# A helical minibinder at the surface of a plant phosphatase

This site posed a problem of mixed chemistry: aromatic rings lay beside serine hydroxyls and charged side chains of both signs. Covering such a surface displaces water, which is favorable for nonpolar groups but costly for polar groups left without a partner. The target was a protein-tyrosine-phosphatase from Pentapetalae, possibly a single domain of it, and the 82-residue binder faced it with helices 1 and 4.

Target sequence: MGYLVRENLFIGNISAAAEVLEGKEGSSDVTHVLSVLSSASISFFTEWRSSISIPTKEIRRVLARDVDAGDGPTSALSPEKIMYVLEYAGKDLKIVRMAVPIKDTEDENLLDYLECCLDFIEESRKQGAVLVHCFAGVSRSAAIIMAYLMRSERLSLEVENV

Starting binder: MSERNREMLRSFERHATRLLRRLGIDPRLFASLFRAIQRARSVREAARALRRAARLLRRVTREEEAIDLFDEVYRYFEIQAQ

Predicted structure:
């Protein structure tokens, strides 16, 4: 079940994502999904979705080596590591999904993906509504959403430090 | 327990079994725990069996890929049980 954070911005777990991708009533406003999962969890989620027949069509797969090293936080990633996968997903392939391989326990890993995540959230909210989700809890999603709000709403550090 | 949760547990066992074999870990070490996971009648029962499986895994490997998967699925059920 997803939670509203701001207009057209939701947070949830993997079950909330499954509900959106299955096209259940009450989740009809979501048009984009940002999946924040470890590599092991992405592989598992793909297999699990196949068991419940959620169709997908890959748009693009971006590797760390495909990202300009001079312009981004790519130095901590091996050249063969996936930066993100972008796909059409869900019933009738109506949803745009981006999946990033971020572990819950590694803050430096999160930083390597932050710009692409924030850009996706920003563009998704211009076009519709986005669900940002982790596997079990919401901690990775919450960190990404907090970073997004800091950038987009230009919240002062004094407000966040109070 | 929902059918989505049962499907996740079935897919978890299949995926975990393949992962364990790829990492050189005998999946038969987990046979009784996988059975308990699949026979769970509640989210709480599933969480308990998954916790035991995650603890056993840490005793036999340090491979982060397997540890991360088992922990994520365990936490998913644990949070629902609370």
């Amino acid at each position: 079940m997803g939670y509203l954070v701001r207009e057209n911005l939701f947070i949830g777990n993997i079950s909330a994502a499954a509900e959106v991708l299955e096209g259940k009533e009450g989740s009809s406003d979501v048009t984009h999904v940002l999946s924040v999962l470890s590599s092991a969890s992405i592989s598992f989620f793909t297999e699990w979705r196949s068991s419940i027949s959620i169709p997908t069509k890959e748009i693009r797969r971006v590797l760390a080596r495909d990202v300009d090293a001079g312009d981004g936080p790519t130095s901590a990633l091996s050249p063969e590591k996936i930066m993100y996968v972008l796909e059409y997903a869900g019933k009738d392939l109506k949803i745009v999904r981006m999946a990033v391989p971020i572990k819950d326990t590694e803050d430096e890993n999160l930083l390597d993906y932050l710009e692409c995540c924030l850009d996706f959230i920003e563009e998704s909210r211009k076009q519709g509504a986005v669900l940002v989700h982790c596997f079990a809890g919401v901690s990775r999603s919450a960190a990404i959403i907090m970073a997004y709000l800091m950038r987009s709403e230009r919240l002062s550090l004094e407000v966040e430090n109070v | 327990m929902s059918e989505r949760n049962r499907e996740m547990l079935r897919s978890f066992e299949r995926h975990a079994t393949r992962l364990l074999r790829r990492l050189g870990i005998d999946p038969r070490l987990f046979a009784s725990l996988f059975r308990a996971i699949q026979r769970a009648r509640s989210v709480r029962e599933a969480a308990r069996a998954l916790r035991r499986a995650a603890r056993l895994l840490r005793r036999v490997t340090r491979e982060e890929e397997a540890i991360d998967l088992f922990d994520e699925v365990y936490r998913y059920f644990e949070i629902q049980a609370q």

All structures and binding outcomes were computed rather than measured. Each mutant was made from, and compared with, the best design so far, called the reference.

## Charged positions on helix 4

Binding was modelled for R75A, and the edit helped. Binder Arg75 had been close to target Arg140, whereas alanine only grazed target Ala136. Binder Glu7 also gained contact with target Ser51. Relief of repulsion between the arginines was the likely benefit, and this mutant became the reference.

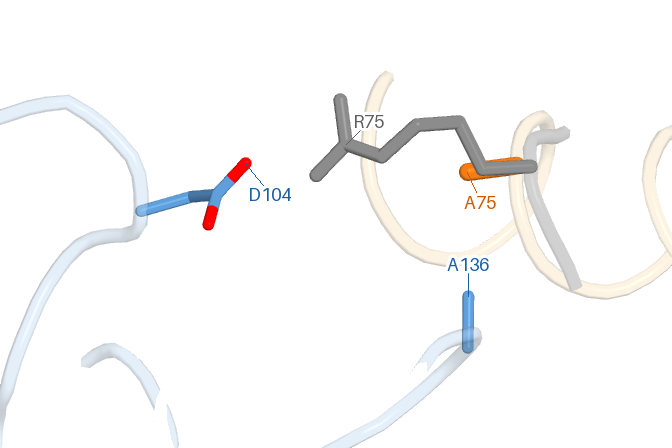
R75A is shown with target Asp104 and Ala136, with the old side chain in gray, the new one in orange and target residues in blue. Here and below, any dashes link polar atoms that lie close in one sampled model; only those that persist from model to model count as bonds in the text.

In the E72R mutant, the binder's predicted hold on the target was far weaker. Binder Glu72 had hydrogen-bonded to target Ser41, rested against Phe135 and formed a salt bridge with Arg140. Reversing the charge probably turned attraction into repulsion, although the mutant could not be placed reliably enough to read its contacts.

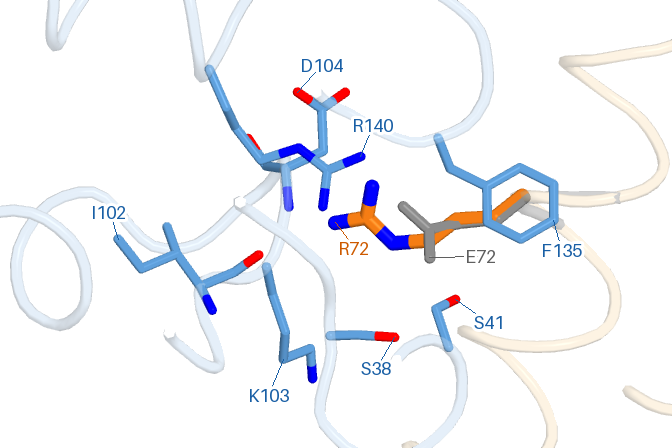
E72R is overlaid on the earlier design's pose, with target Ser38, Ser41, Phe135 and Arg140.

## The middle and far end of helix 1, with helix 2

The double mutant H15F with L33D was classified as affinity-enhancing in the prediction. Binder His15 had lain against target Ser43, Phe44 and Glu47, hydrogen-bonding to the last. Phenylalanine kept those neighbors without the bond, and its less polar ring may have suited target Phe44. Binder position 33, on helix 2, made no lasting target contact before or after, but neither edit was tested alone. Both were carried into the new reference.

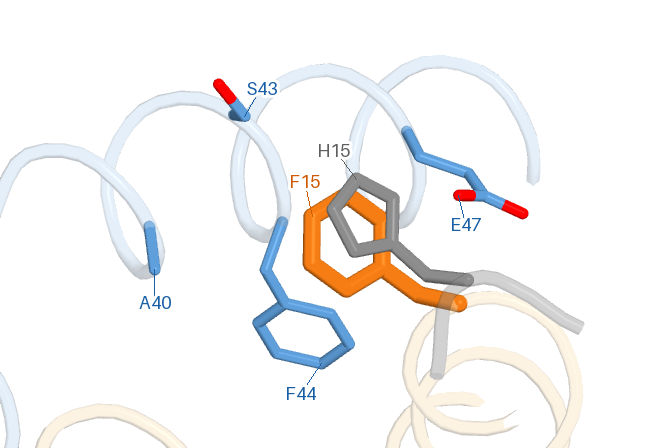
H15F is shown with target Ala40, Ser43, Phe44 and Glu47.

In a word, the predicted effect of R22E was neutral. Neither side chain at binder position 22 engaged the target consistently, which may explain why a charge reversal was tolerated. The reference kept Arg22.

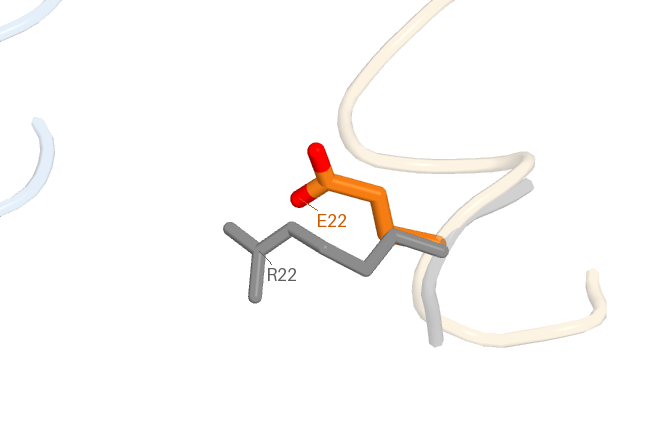
R22E is shown with no target residue near enough to draw.

## The starts of helices 4 and 1

Binding was evaluated for E64P, which was predicted to hurt it. Binder Glu64 had formed a salt bridge with target Lys103, and proline offered no stable contact in its place. The lost charge pair was a plausible cause, though proline's restricted backbone could also have contributed.

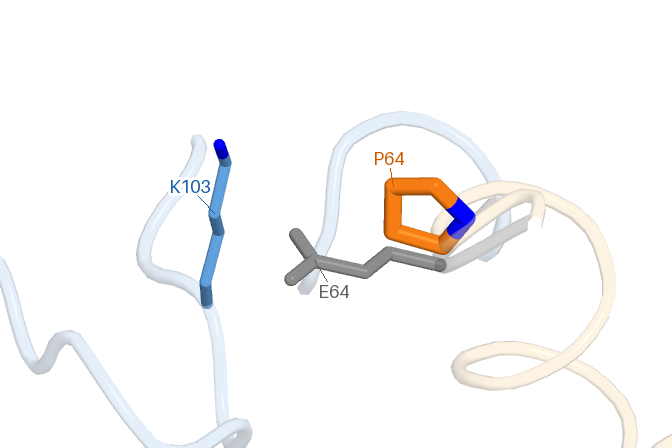
E64P is shown with target Lys103.

With R4L, the binder's modelled hold was essentially unchanged. Binder Arg4 had touched target Ser15, Glu19 and Trp48 and paired with Glu22, but also sat near the positive Lys24. Leucine contacted target Ser15, Ala18 and Trp48. Losing an attraction and a repulsion together may have balanced out, and the edit was not kept.

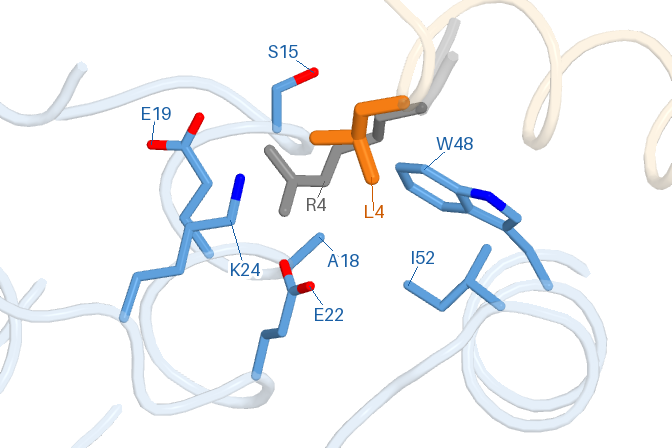
R4L is shown with target Ser15, Ala18, Glu19, Glu22, Lys24 and Trp48.

## Around target Phe135

Mutant Y76V was classified as strongly reducing predicted affinity. Binder Tyr76 had spanned target Asn13, Ile14 and Phe135, while valine reached only Ala136. A short, branched side chain apparently could not cover the same surface as the ring.

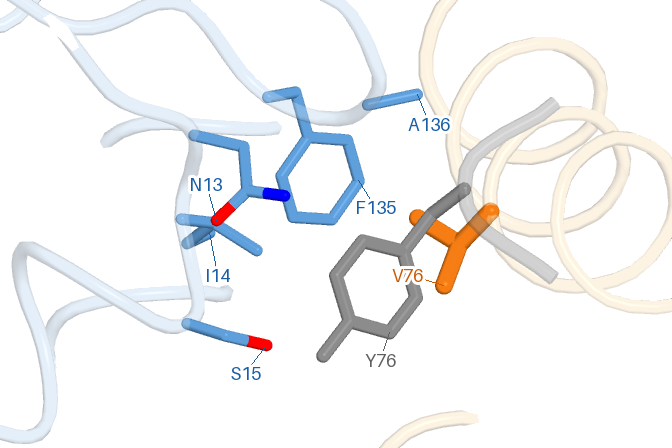
Y76V is shown with target Asn13, Ile14, Phe135 and Ala136.

Summed up briefly, the prediction for E72M was far worse. In this reference, binder Glu72 hydrogen-bonded to target Ser38 and Ser41 and paired with Arg140. Methionine gave up those bonds and settled against target Ile14, Ser41, Phe44 and Phe135. The binder shifted, making some new contacts elsewhere, but its Val73 and Tyr76 both left target Phe135. Added nonpolar contact seemed a poor substitute for a polar network that may have set the helix's position.

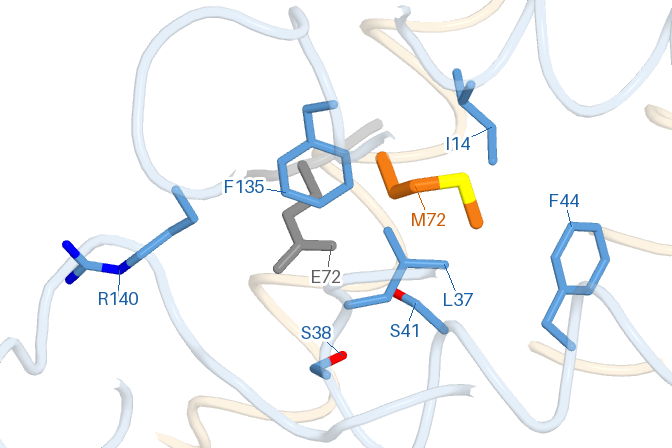
E72M is shown with target Ile14, Ser38, Ser41, Phe44, Phe135 and Arg140.

## Helix 1 along target Phe44, Glu47 and Trp48

Binding was computed for M8R, which hurt it badly. Binder Met8 had nestled among target Phe44, Trp48 and Phe135. Arginine kept only Trp48 of these and hydrogen-bonded to target Ser15. Binder Arg4 and Ser11 also lost contact with target Trp48, while binder Tyr76 gained it. The aromatic cluster appeared to prefer a flexible, nonpolar occupant to a charge.

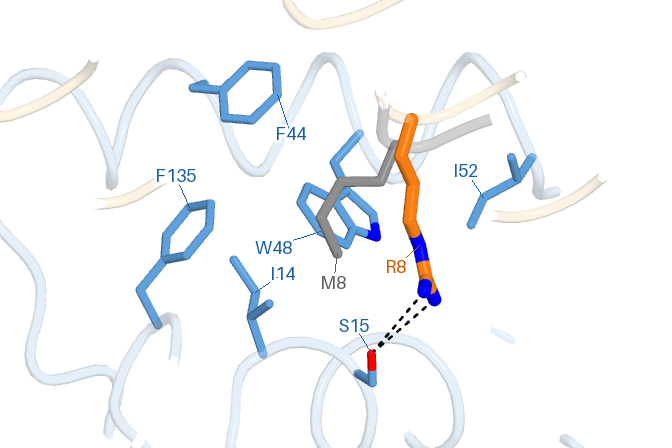
M8R is shown with target Ser15, Phe44, Trp48 and Phe135.

In the E7D mutant, the expected hold on the target stayed about the same. Binder Glu7 had merely brushed target Trp48 and Ser51, and aspartate brushed only Trp48, so there was probably little to lose. A salt bridge appeared between binder Arg4 and target Glu19 without evident benefit, and the reference stood.

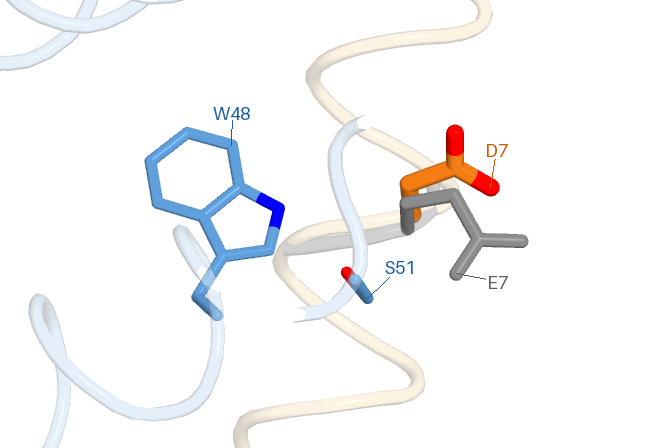
E7D is shown with target Trp48 and Ser51.

The mutant combining E7S and E65L was classed as affinity-neutral in the prediction. Binder Ser7 gained a hydrogen bond to target Trp48. On helix 4, binder Leu65 skimmed target Ser39 and Ala40, where glutamate had skimmed Ala40 alone. Binder Arg4 again paired with target Glu19. These additions may have been worth little, or the edits may have offset each other. Neither was kept.

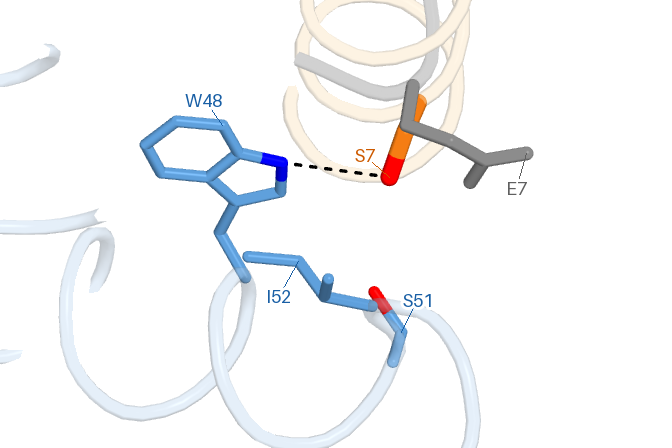
E7S is shown with target Trp48, Ser51 and Ile52.

The short verdict on F15K was far worse predicted binding. Binder Phe15 had rested on target Ser43, Phe44 and Glu47. Lysine still touched Phe44, and even added a hydrogen bond to Ser43 and a salt bridge to Glu47. Those bonds presumably failed to repay the loss of the ring and the cost of drawing a charge partly out of water.

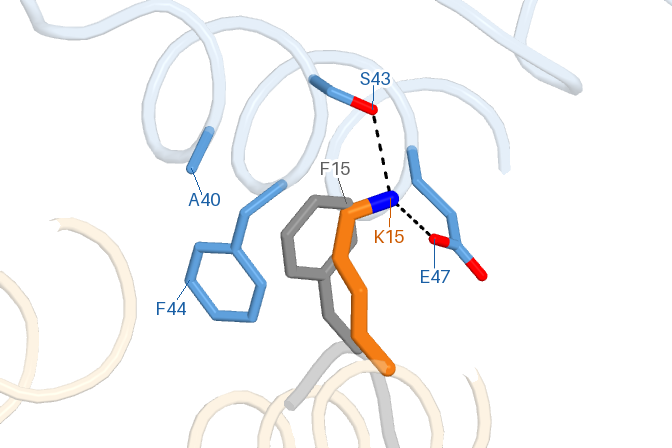
F15K is shown with target Ala40, Ser43, Phe44 and Glu47.

Binding was modelled for R18Y, and it suffered greatly. Binder Arg18 had formed a salt bridge with target Glu47, whereas tyrosine found no lasting partner. Binder Asp68 and Glu72 also lost their contacts with target Ser38, although binder Arg4 gained the bridge to target Glu19. The original charge pair may have helped seat both helices.

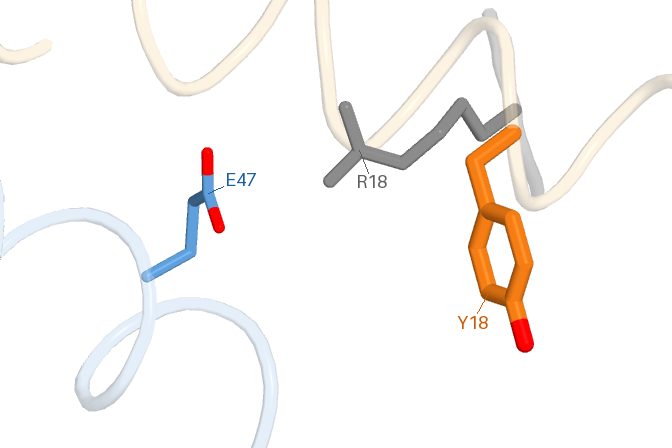
R18Y is shown with target Glu47.

In the M8H mutant, the binder's predicted hold was much weaker. Histidine retained methionine's contact with target Trp48 but lost Phe44 and Phe135, as arginine had. Binder Ser11 picked up contact with target Phe44, evidently without compensating. Since histidine is usually uncharged, polarity or shape probably mattered here beyond charge alone.

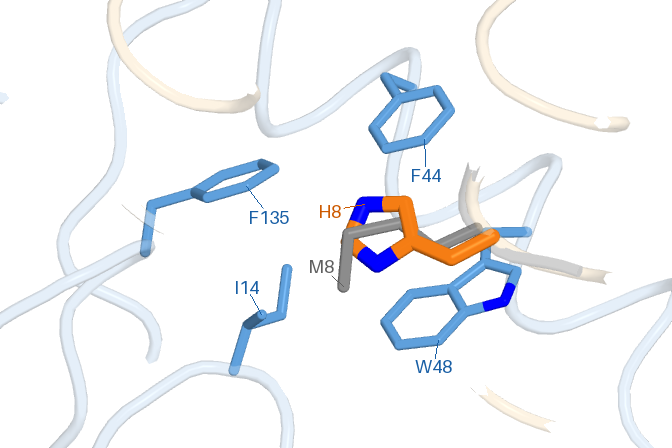
M8H is shown with target Ile14, Phe44, Trp48 and Phe135.

The pairing of R4M and F15L was classified as sharply lowering computed affinity. Binder Met4 touched target Ser15 and Ala18, giving up arginine's contacts with Glu19, Glu22 and Trp48. Binder Leu15 kept target Ser43 and Phe44 but no longer reached Glu47. The earlier tolerance of R4L cast suspicion on the lost ring at position 15, but methionine is not leucine, and the blame could not be assigned.

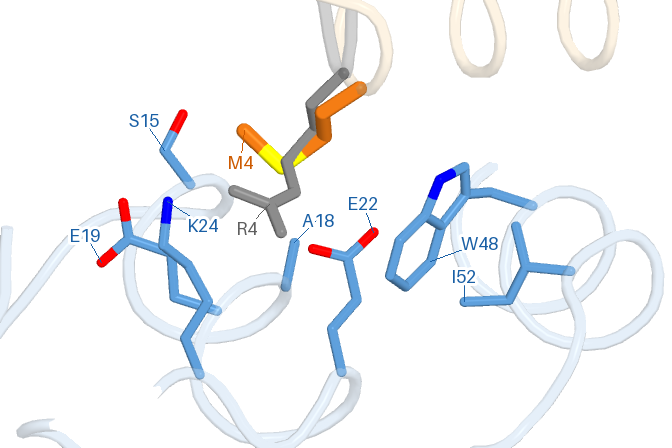
R4M is shown with target Ser15, Ala18, Glu19, Glu22 and Trp48.

## Along helix 4 and at the rim of helix 1

In a word, E65I was predicted to be worse. Glutamate and isoleucine at binder position 65 both made only glancing contact with target Ala40, and binder Arg4 gained the bridge to target Glu19. The contacts did not explain this loss.

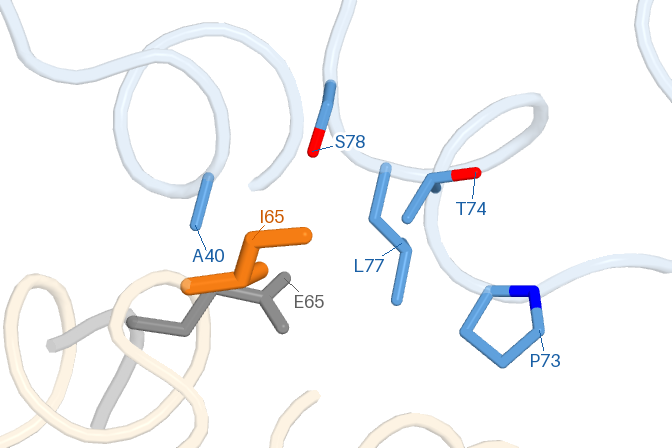
E65I is shown with target Ala40, Pro73, Thr74, Leu77 and Ser78.

Binding was computed for E7W with A75L, which together hurt it. Binder Trp7 lay against target Ser51 and binder Leu75 against target Ala136, firming up contacts that had been faint. Binder Ser11 also gained target Phe44. The extra contact did not account for the decline, and neither edit was isolated.

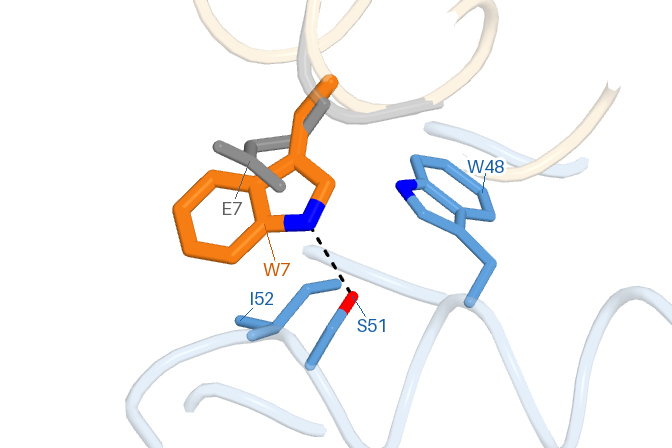
E7W is shown with target Trp48, Ser51 and Ile52.

With E72M and A75F together, the binder's modelled hold was far weaker. Binder Met72 traded glutamate's polar bonds for packing against target Ile14, Leu37, Ser41, Phe44 and Phe135. Binder Phe75 covered target Phe135 and Ala136, well beyond alanine's reach. The binder shifted, its Glu64 losing target Lys103 and its Val73 losing target Phe135. E72M alone had already caused a large predicted loss, and the added ring did not rescue it.

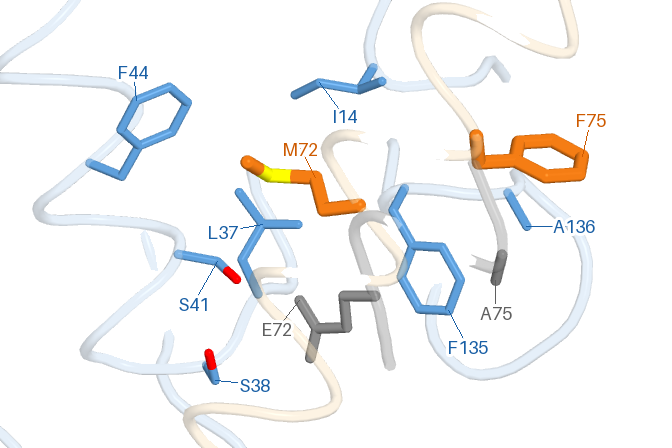
E72M and A75F are shown with target Ile14, Leu37, Ser41, Phe44, Phe135 and Ala136.

## The whole interface

The best design carried R75A, H15F and L33D, and was predicted to bind far better than the starting binder, with a confidently modelled interface.

Final binder: MSERNREMLRSFERFATRLLRRLGIDPRLFASDFRAIQRARSVREAARALRRAARLLRRVTREEEAIDLFDEVYAYFEIQAQ

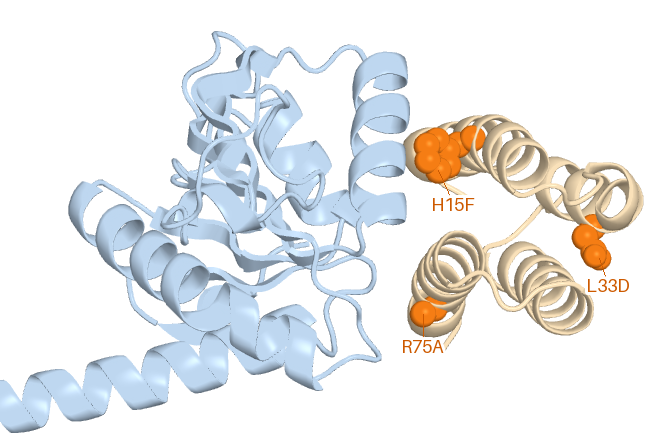
The final complex is shown with the target in pale blue, the binder in pale orange and the side chains changed by H15F, L33D and R75A as orange spheres.

The predictions favored a well-fitted cover for the target's aromatic patch. That meant flexible, nonpolar methionine at binder position 8 among target Phe44, Trp48 and Phe135, a large ring at position 76 against target Ile14 and Phe135, and probably a nonpolar ring at position 15 beside target Phe44. Binder Phe12, Leu69 and Val73 also lined this patch but were never edited.

Around the patch, the predictions favored matched charges: binder Glu72 with target Arg140 and the hydroxyls of Ser38 and Ser41, binder Arg18 with target Glu47, and binder Glu64 with target Lys103. A small, uncharged residue suited binder position 75, while positions 4, 7 and 22 tolerated some change without gain. The predictions disfavored polar replacements at positions 8 and 15, a short side chain at 76, positive charge near target Arg140, and trading those three charge pairs for uncharged side chains, even where the trade added contacts.